# Substitutions in a minibinder against dihydrofolate reductase

The target is dihydrofolate reductase from Betaproteobacteria, the enzyme that reduces dihydrofolate to tetrahydrofolate. The site spans helices, loops and strands, and mixes hydrophobic side chains with charged ones.

Target sequence: MSENNVIGIDNSLPWHLSGDLKRFKAITTGHQIVMGRKTYESIGKPLPNRVNFVLTRNSDLKIDGVHVISSLNDISDSDKKTFIIGGGEIYSQLIDSCDELLVTKIHREIHGDAFFPMIDASVWSLVDQSEKLNENDIEFSYLTYRKI

Starting binder, 79 residues: LPEVIKRETYTTTAENQNGEEQTFTLRVDRLDDGTLFFEVRNENGNSSSFEMEDDEDSILLALLLIHLRYSGLVFIILR

Predicted complex (target, then binder):
Amino acid sequence: MSENNVIGIDNSLPWHLSGDLKRFKAITTGHQIVMGRKTYESIGKPLPNRVNFVLTRNSDLKIDGVHVISSLNDISDSDKKTFIIGGGEIYSQLIDSCDELLVTKIHREIHGDAFFPMIDASVWSLVDQSEKLNENDIEFSYLTYRKI
Amino acid sequence: LPEVIKRETYTTTAENQNGEEQTFTLRVDRLDDGTLFFEVRNENGNSSSFEMEDDEDSILLALLLIHLRYSGLVFIILR
Repeated sequence: MSENNVIGIDNSLPWHLSGDLKRFKAITTGHQIVMGRKTYESIGKPLPNRVNFVLTRNSDLKIDGVHVISSLNDISDSDKKTFIIGGGEIYSQLIDSCDELLVTKIHREIHGDAFFPMIDASVWSLVDQSEKLNENDIEFSYLTYRKI
Repeated sequence: LPEVIKRETYTTTAENQNGEEQTFTLRVDRLDDGTLFFEVRNENGNSSSFEMEDDEDSILLALLLIHLRYSGLVFIILR
């Protein structure tokens, strides 16, 4: 039954959208960003022009230019927005504490599939959707979800 | 045609939502017109490329995007 039950499980192709990076830069500059330790280690330096937080359970971790925290409650109230930028190790932990999701939906056909993360429609309402955009033959849209 | 004045290569290992790891290479070409040309390549030899202005955070953003794309995560606003 392998030919019937095995659909392409490795749909990871390298692709990239310069518009998505420019959008991320524009929305996060001047604000606060929160990332997991693995995500921080992937870039190795704090992103300039932003307040950088690293969420970890390791209370002994110290990083120059970064606020190391063990809970979102350690972030003081501010006029600045706080963006949870991942990675996967903190996503499921923190999504319930958030009030908006900014999603880039990629309309890529791999056997008719689109890459779109599962978002629980009983919790999240789609409140904005950009027009379809195209870059390097990849169709995509920017979606905004808000908690019901 | 803009000329490459410097080339750097970075490697990074990303993890998806299933805990699977993959190593990516990021090639960065600094061009004499003030732009960066990026090429991201996975372990299977598939690649994509793009350009950004040569700002102080452009390379860091490109590395971050590899991890976010591979993990399938979205940007999330906390209030």

All structures and binding changes here are computed, and none is measured in the lab. Each mutant is compared with the parent, the best design so far. Substitutions are always in the binder, and the residues they contact are the target's.

## Ser48Met + Ile77Leu

Ser48, in strand 4, hydrogen-bonds to the backbone of His16. Ile77, in strand 5, touches Phe83, Glu100 and Leu102 and pairs its backbone with Asp99 and Glu100.

Carrying both substitutions, the binder is predicted to interact more strongly than the starting design, and it becomes the parent. Met48 rests on Pro14. Leu77 pairs with Ile84 and sits among Tyr91, Ile95 and Cys98, suggesting that the strand slips in this model. Added hydrophobic contact may explain the gain, though neither change is isolated.

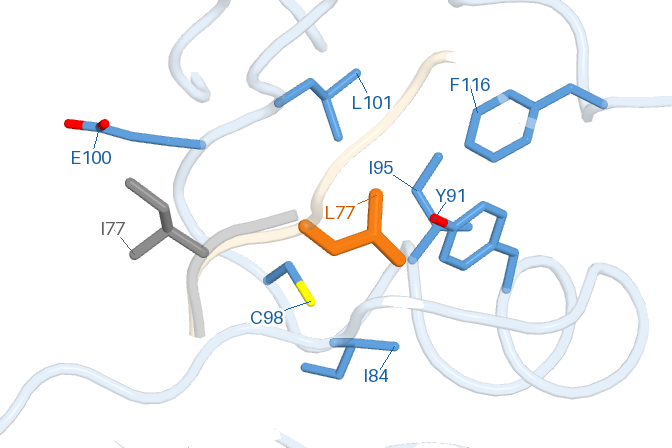
Ile77Leu near target Ile84, Tyr91, Ile95 and Cys98, with the old side chain gray, the new one orange and target residues blue. In every panel, a dashed line is a polar contact in that particular model; only those that persist from model to model count as bonds in the text.

## Met52Glu + Arg69Lys

Met52, in strand 4, lies against Leu21 and Lys22. Arg69, in helix 1, touches Trp15 and forms a salt bridge with Asp20.

The pair enhances predicted affinity and is carried forward. Glu52 keeps its neighbors and adds a salt bridge to Lys22. Lys69 retains Trp15 and Asp20, reaches Leu17 and hydrogen-bonds to His16. Binder Ser47 also gains backbone pairing with target Asn11 and Leu13. Better charge matching and a secured strand edge probably both help.

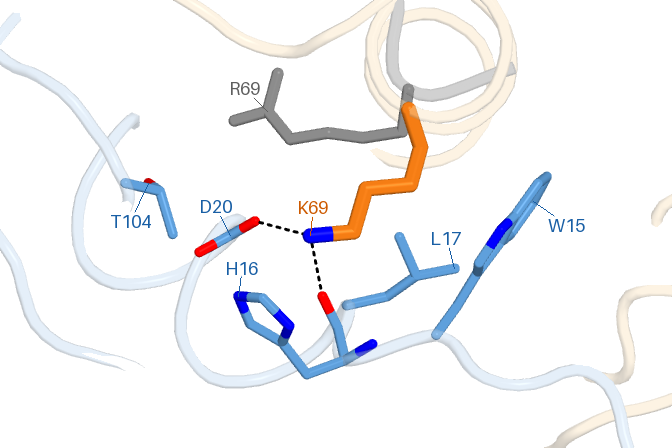
Arg69Lys with target Trp15, His16, Leu17 and Asp20.

## Phe24Trp + Leu61Ala

Binder Phe24, in strand 2, touches Trp15. Leu61, in helix 1, nestles among the target's Leu21, Phe24, Lys25 and Leu47.

Once these are made, the binder is expected to grip more loosely, so the parent stays. The pose shifts, with Trp24 now against Asn11, Leu13 and Pro14, and Ala61 reaching only target Phe24. Alanine is probably too small for this hydrophobic patch, although the tryptophan may contribute.

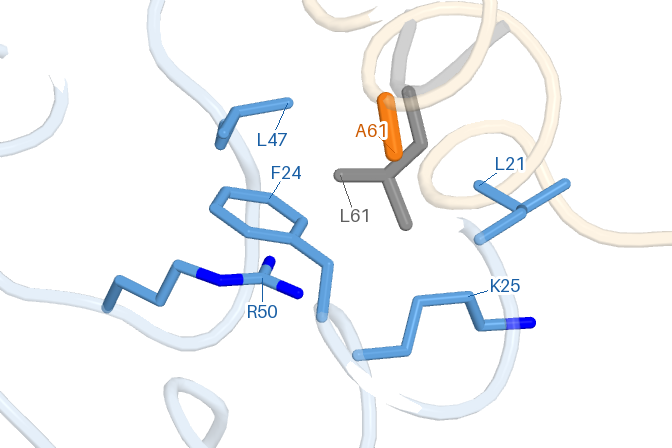
Leu61Ala with target Leu21, Phe24, Lys25 and Leu47.

## Asn46Thr + Leu61Glu

Asn46, in strand 4, touches Asn11 and Leu13. Leu61 occupies the patch between target Leu21, Phe24, Lys25 and Leu47.

What this pair does is sharply reduce predicted binding, and it is dropped. Thr46 keeps only Leu13, the pose shifts, and binder Ser47 loses its backbone pairing. Glu61 keeps leucine's neighbors and finds a salt bridge with Arg50, which likely cannot repay placing a charge among hydrophobic side chains.

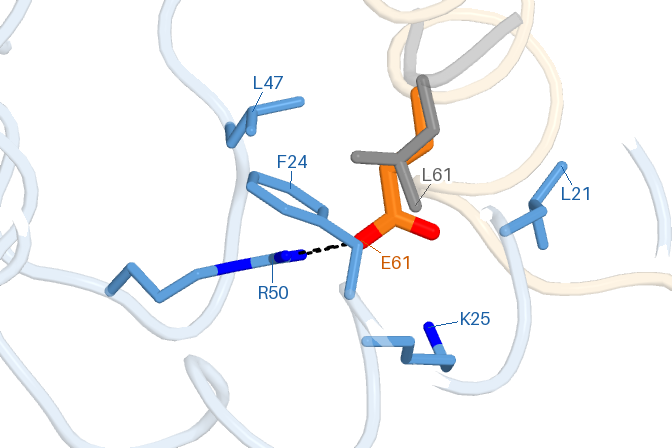
Leu61Glu with target Leu21, Phe24, Lys25, Leu47 and Arg50.

## Glu56Pro + Val74Ile + Leu78Arg

Glu56, in helix 1, touches Pro48 and hydrogen-bonds to Asn49. Val74, in strand 5, meets Tyr91 and Phe116. Leu78, in the terminal loop, contacts Leu72, Thr82, Ile84, Ser97 and Cys98.

With all three, the modelled interaction is far weaker than the parent's, and the mutant is discarded. Pro56 has no lasting contact, Ile74 keeps only Tyr91, and Arg78 holds only Leu72. Proline removes a polar contact and might disturb the start of the helix, but the effects cannot be separated.

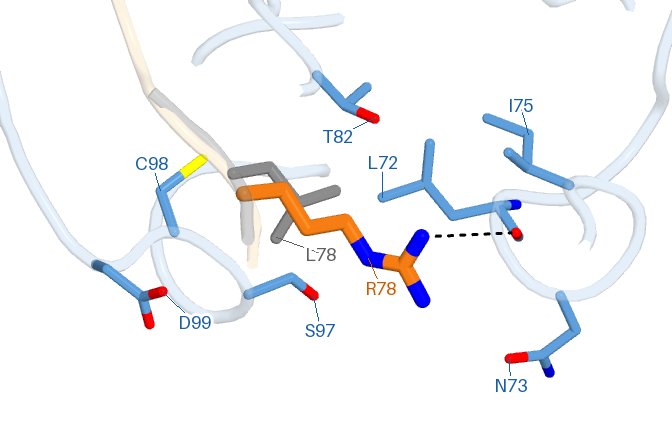
Leu78Arg with target Leu72, Thr82, Ser97 and Cys98.

## Thr12Leu + Leu78Ser

Thr12, in strand 1, only grazes Ser42. Leu78 pairs its backbone with Thr82 and touches Leu72, Ile84, Ser97 and Cys98.

These substitutions reduce predicted affinity and are not kept. Leu12 stays peripheral. Ser78 keeps Thr82 and Cys98 and hydrogen-bonds to the Ser97 backbone, but no longer reaches Leu72 or Ile84. Its short side chain may be the cost, though binder Ser47 also loses its bond to target Asn11.

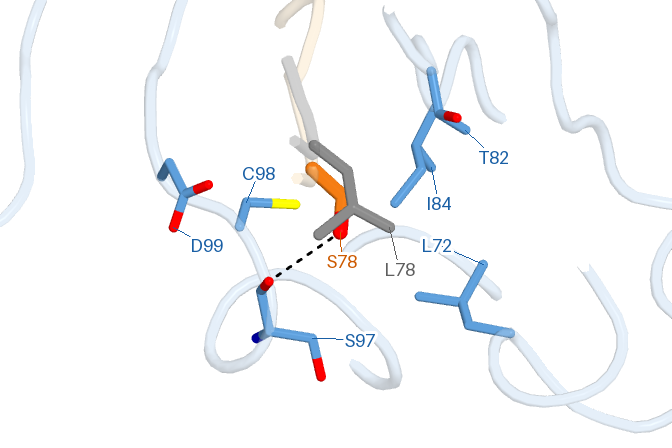
Leu78Ser with target Leu72, Thr82, Ile84, Ser97 and Cys98.

## Phe50Asn + Leu64Pro

Phe50, in strand 4, covers Leu17 and Ser18. Leu64, midway along helix 1, touches target Phe24.

Once both are made, the predicted grip is far looser, and the parent stands. The mutant cannot be placed reliably on the target, so its contacts are unknown. A mid-helix proline probably disrupts the fold, and asparagine gives up a broad nonpolar surface. Either could suffice.

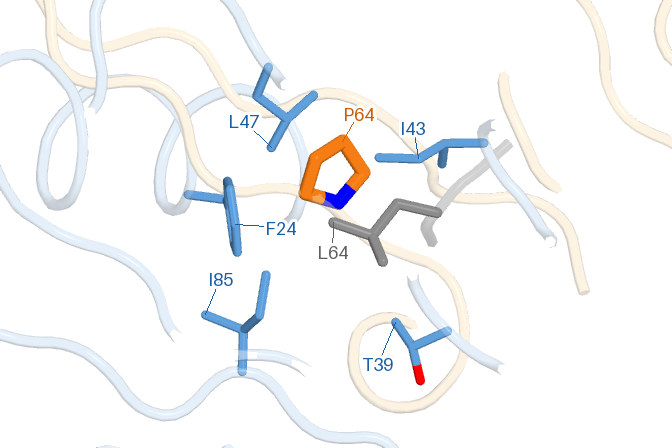
Leu64Pro laid onto the parent's pose, near target Phe24, Ile43 and Ile85.

## Met48Phe + Leu64Phe + Leu77Gln

Met48 touches Leu13 and Leu17, and Leu64 touches target Phe24. In this parent, Leu77 lies along Lys81, Phe83 and Glu100, its backbone paired with Asp99 and Glu100.

The computed effect is a large loss of binding, and none of the three is retained. Phe48 trades Leu13 for Trp15, while Phe64 adds Ile43 and Ile85. Gln77 keeps its backbone pairing but loses Lys81. Binder Ser47 unpairs from target Asn11 and Leu13, so the rigid rings may fit poorly despite their new contacts.

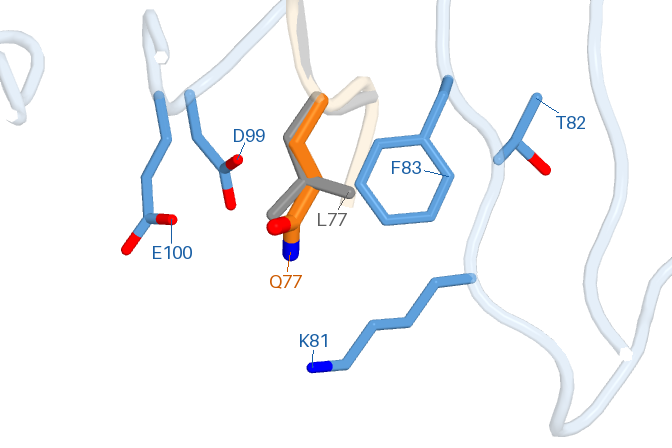
Leu77Gln with target Lys81, Phe83, Asp99 and Glu100.

## Asn46Gln + Met48Ile

Asn46 rests on Asn11 and Leu13, and Met48 on Leu13 and Leu17.

Carrying this pair, the binder forms a weaker predicted interaction, so the parent is unchanged. Gln46 merely brushes Ser12 and Leu13. Ile48 leaves Leu17 for Pro14 and Trp15, and binder Ser47 loses its bond to target Asn11. The target loop seems sensitive to side-chain shape along this strand.

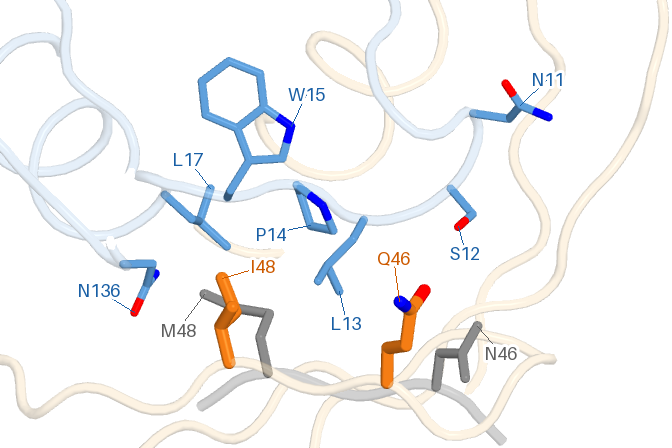
Asn46Gln and Met48Ile with target Asn11, Leu13, Pro14, Trp15 and Leu17.

## Asp57Glu + Ser58Asn + Ile76Met

In helix 1, Asp57 touches Pro48 and forms salt bridges with Lys25 and Arg50, while Ser58 hydrogen-bonds to Lys25. Ile76, in strand 5, pairs with Ile84 and contacts Tyr91, Cys98 and Leu101.

The three substitutions enhance predicted affinity, and this mutant becomes the parent. Glu57 keeps the Arg50 bridge and hydrogen-bonds to Asn49, though it now only rests against Lys25. Asn58 preserves the bond to Lys25. Met76 keeps isoleucine's contacts and adds Leu94 and Ile95. Fuller occupation of that hydrophobic pocket is a plausible reason, but the credit belongs to the set.

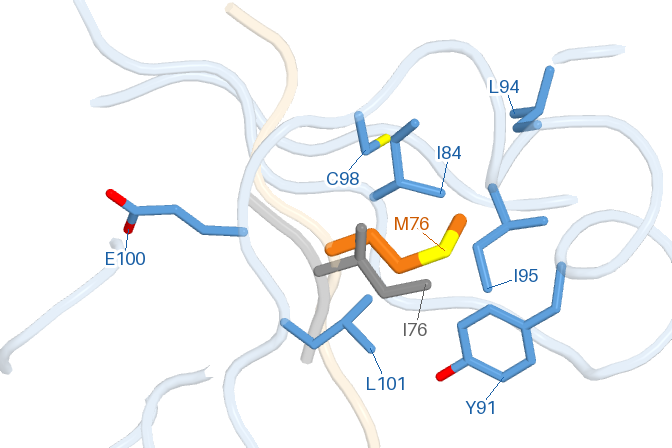
Ile76Met with target Ile84, Tyr91, Leu94, Ile95, Cys98 and Leu101.

## Glu51Asp + Leu68Ala

Glu51, in strand 4, has only glancing contact with Ser18 and Lys22. Leu68, in helix 1, skims Thr39 and Ile85.

Once these are made, the binder is expected to hold more loosely, and they are set aside. Both positions remain marginal, so their own contacts do not explain the loss. It may be indirect, since binder Ser47 loses target Leu13 and binder Glu57 loses target Asn49.

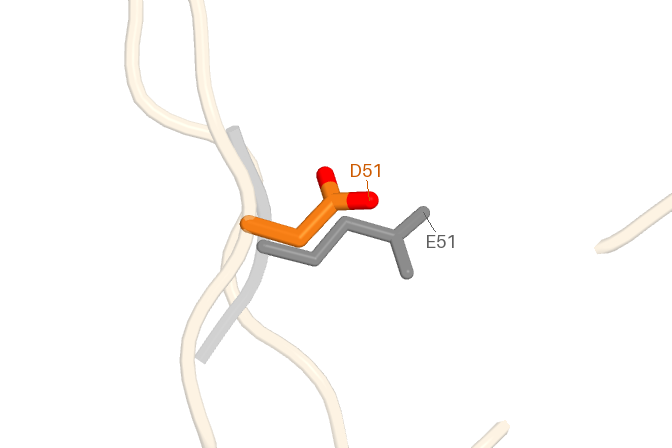
Glu51Asp, with no target residue close enough to be drawn.

## Ser47Thr + Val74Pro + Leu78Arg

Ser47 pairs its backbone with Leu13. Val74 touches Val103 and Phe115, and its backbone hydrogen-bonds to Tyr91. Leu78 contacts Leu72, Thr82 and Ser97.

What these do is leave predicted binding about as it was, so the parent stays. Thr47 pairs with Asn11 and Leu13, Pro74 rests on Tyr91 and Val103, and Arg78 holds Leu72 and the Thr82 backbone. Preserved strand pairing may explain the tolerance. Leu78Arg is therefore not always costly, which points toward its companions in the earlier mutant, although the parent differs.

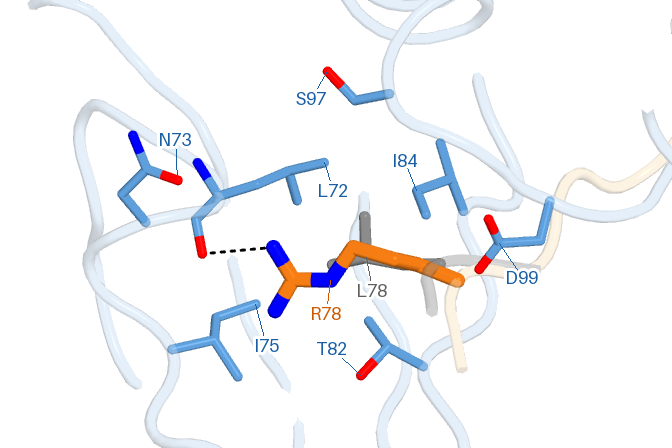
Leu78Arg with target Leu72, Thr82, Ile84 and Ser97.

## Leu73Gln + Val74Lys

Leu73, in the loop before strand 5, touches Asp20. Val74 contacts Tyr91, Val103 and Phe115.

Carrying both, the binder roughly matches the parent in predicted strength and does not replace it. Gln73 meets Tyr91 and hydrogen-bonds to the Gly88 backbone, while Lys74 moves to Pro117. This turn appears to have room for polar side chains, with new contacts offsetting old ones.

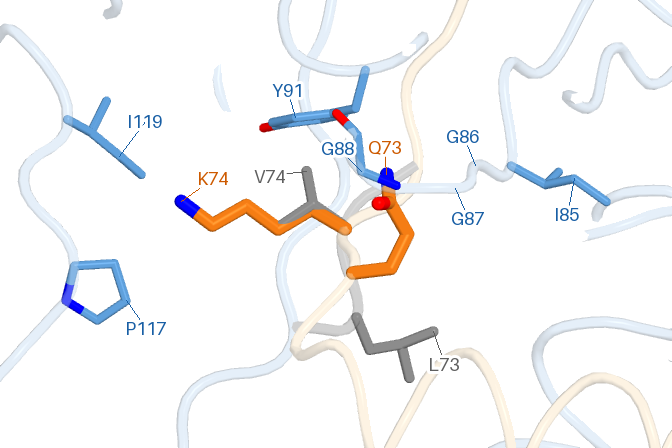
Leu73Gln and Val74Lys with target Gly88, Tyr91 and Pro117.

## Thr12Val + Phe75Ile

Thr12 sits at the fringe near Ser42. Phe75, in strand 5, pairs with Leu102 and contacts target Phe24, Ile27 and Ile85.

The pair is about neutral for predicted affinity and is not adopted. Val12 stays marginal. Ile75 keeps Leu102 and target Phe24, exchanging Ile27 and Ile85 for Phe83. A hydrophobic side chain with intact backbone pairing seems sufficient here.

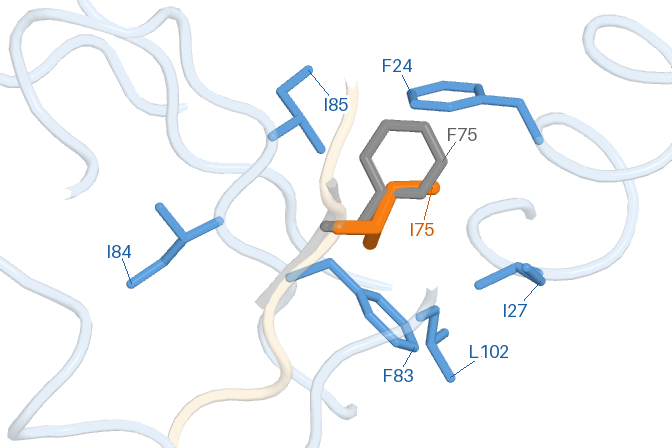
Phe75Ile with target Phe24, Ile27, Phe83, Ile85 and Leu102.

## Glu52Lys + Leu63Tyr + Leu64Gln

Glu52 forms a salt bridge with Lys22, hydrogen-bonds to Ser18 and touches Leu21. In helix 1, Leu63 brushes Ile43, and Leu64 sits among target Phe24, Ile43 and Ile85.

Once all three are made, the modelled grip is far looser, and the parent remains. Lys52 keeps Ser18 and Leu21 but loses the salt bridge. Tyr63 settles on Ile43, and Gln64 keeps leucine's neighbors while adding Leu47. Charge reversal near Lys22 and an amide in a hydrophobic patch are both likely costs.

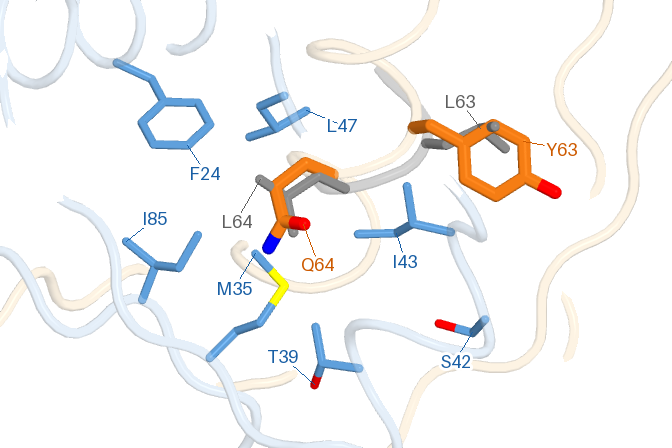
Leu63Tyr and Leu64Gln with target Phe24, Ile43, Leu47 and Ile85.

## Gln17Met + Phe50Val + Leu77Phe

Gln17, in a loop, grazes Ala114 and Phe115. Phe50 covers Leu17 and Ser18, and Leu77 lies along Lys81, Phe83 and Glu100.

Together these greatly reduce predicted binding, and they are dropped. Met17 remains peripheral, and Val50 and Phe77 keep the same neighbors, so the direct contacts explain little. The smaller valine may support the target loop less well, as binder Asn46 and Ser47 lose target Leu13 and binder Lys69 loses target Leu17.

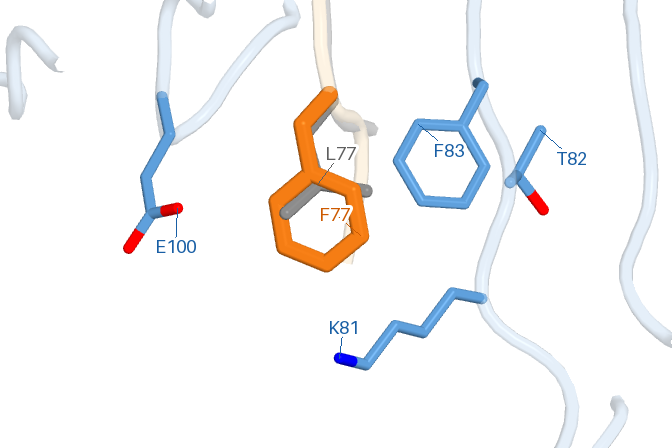
Leu77Phe with target Lys81, Thr82, Phe83 and Glu100.

## Phe24Glu + Ile66Met

Binder Phe24 and Ile66, the latter in helix 1, both rest against Trp15.

With this pair, the predicted interaction is weaker than the parent's, and the mutant is discarded. Glu24 only skims Pro14, and Met66 has no persistent contact. Both let go of Trp15, probably leaving its ring with less hydrophobic cover.

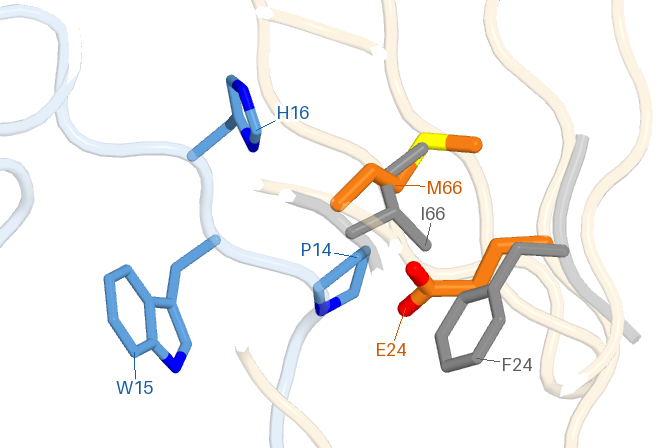
Phe24Glu and Ile66Met with target Pro14, Trp15 and His16.

## The final design and what the target favors

The best design carries Ser48Met + Met52Glu + Asp57Glu + Ser58Asn + Arg69Lys + Ile76Met + Ile77Leu. It is predicted to bind far better than the start, with a confidently modelled interface.

Final sequence: LPEVIKRETYTTTAENQNGEEQTFTLRVDRLDDGTLFFEVRNENGNSMSFEEEDDEENILLALLLIHLKYSGLVFMLLR

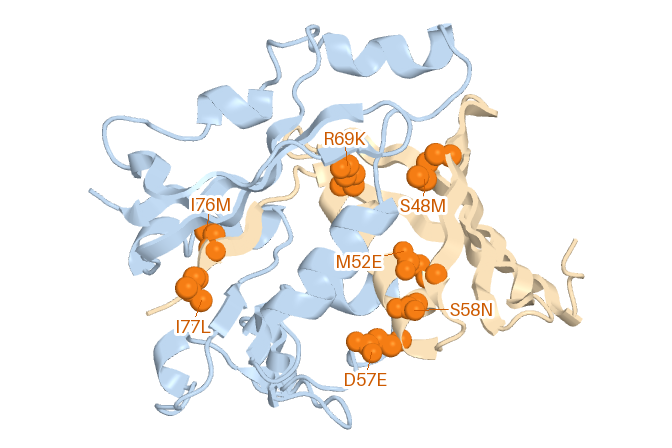
The final complex, with the target pale blue, the binder pale orange and side chains that differ from the start as orange spheres.

The predictions favor a binder that pairs backbone with the target through strands 4 and 5 and lays hydrophobic side chains between them. Binder positions 75 to 78 pair with target Leu102, Ile84, Asp99, Glu100 and Thr82. Position 75 accepts phenylalanine or isoleucine, methionine at 76 reaches toward target Leu94 and Ile95, and leucine suits 77. Binder Ser47 pairs with target Leu13, supported by binder Asn46, Met48 and Phe50. In the helix, leucines at 61 and 64 cover target Phe24, while binder Phe24 and Ile66 cover target Trp15.

Around this core, the predictions favor complementary charges: binder Glu52 for target Lys22, binder Glu57 for target Arg50, and binder Lys69 for target Asp20. Binder positions 73 and 74 can tolerate polar residues.

Most substitutions come in groups, so individual roles remain inferences. With that caveat, the predictions argue against proline in helix 1, small, polar or bulky replacements for the leucines at 61 and 64, a smaller residue at 50, a positive charge at 52, and changes that uncover target Trp15 or loosen the pairing with target Leu13.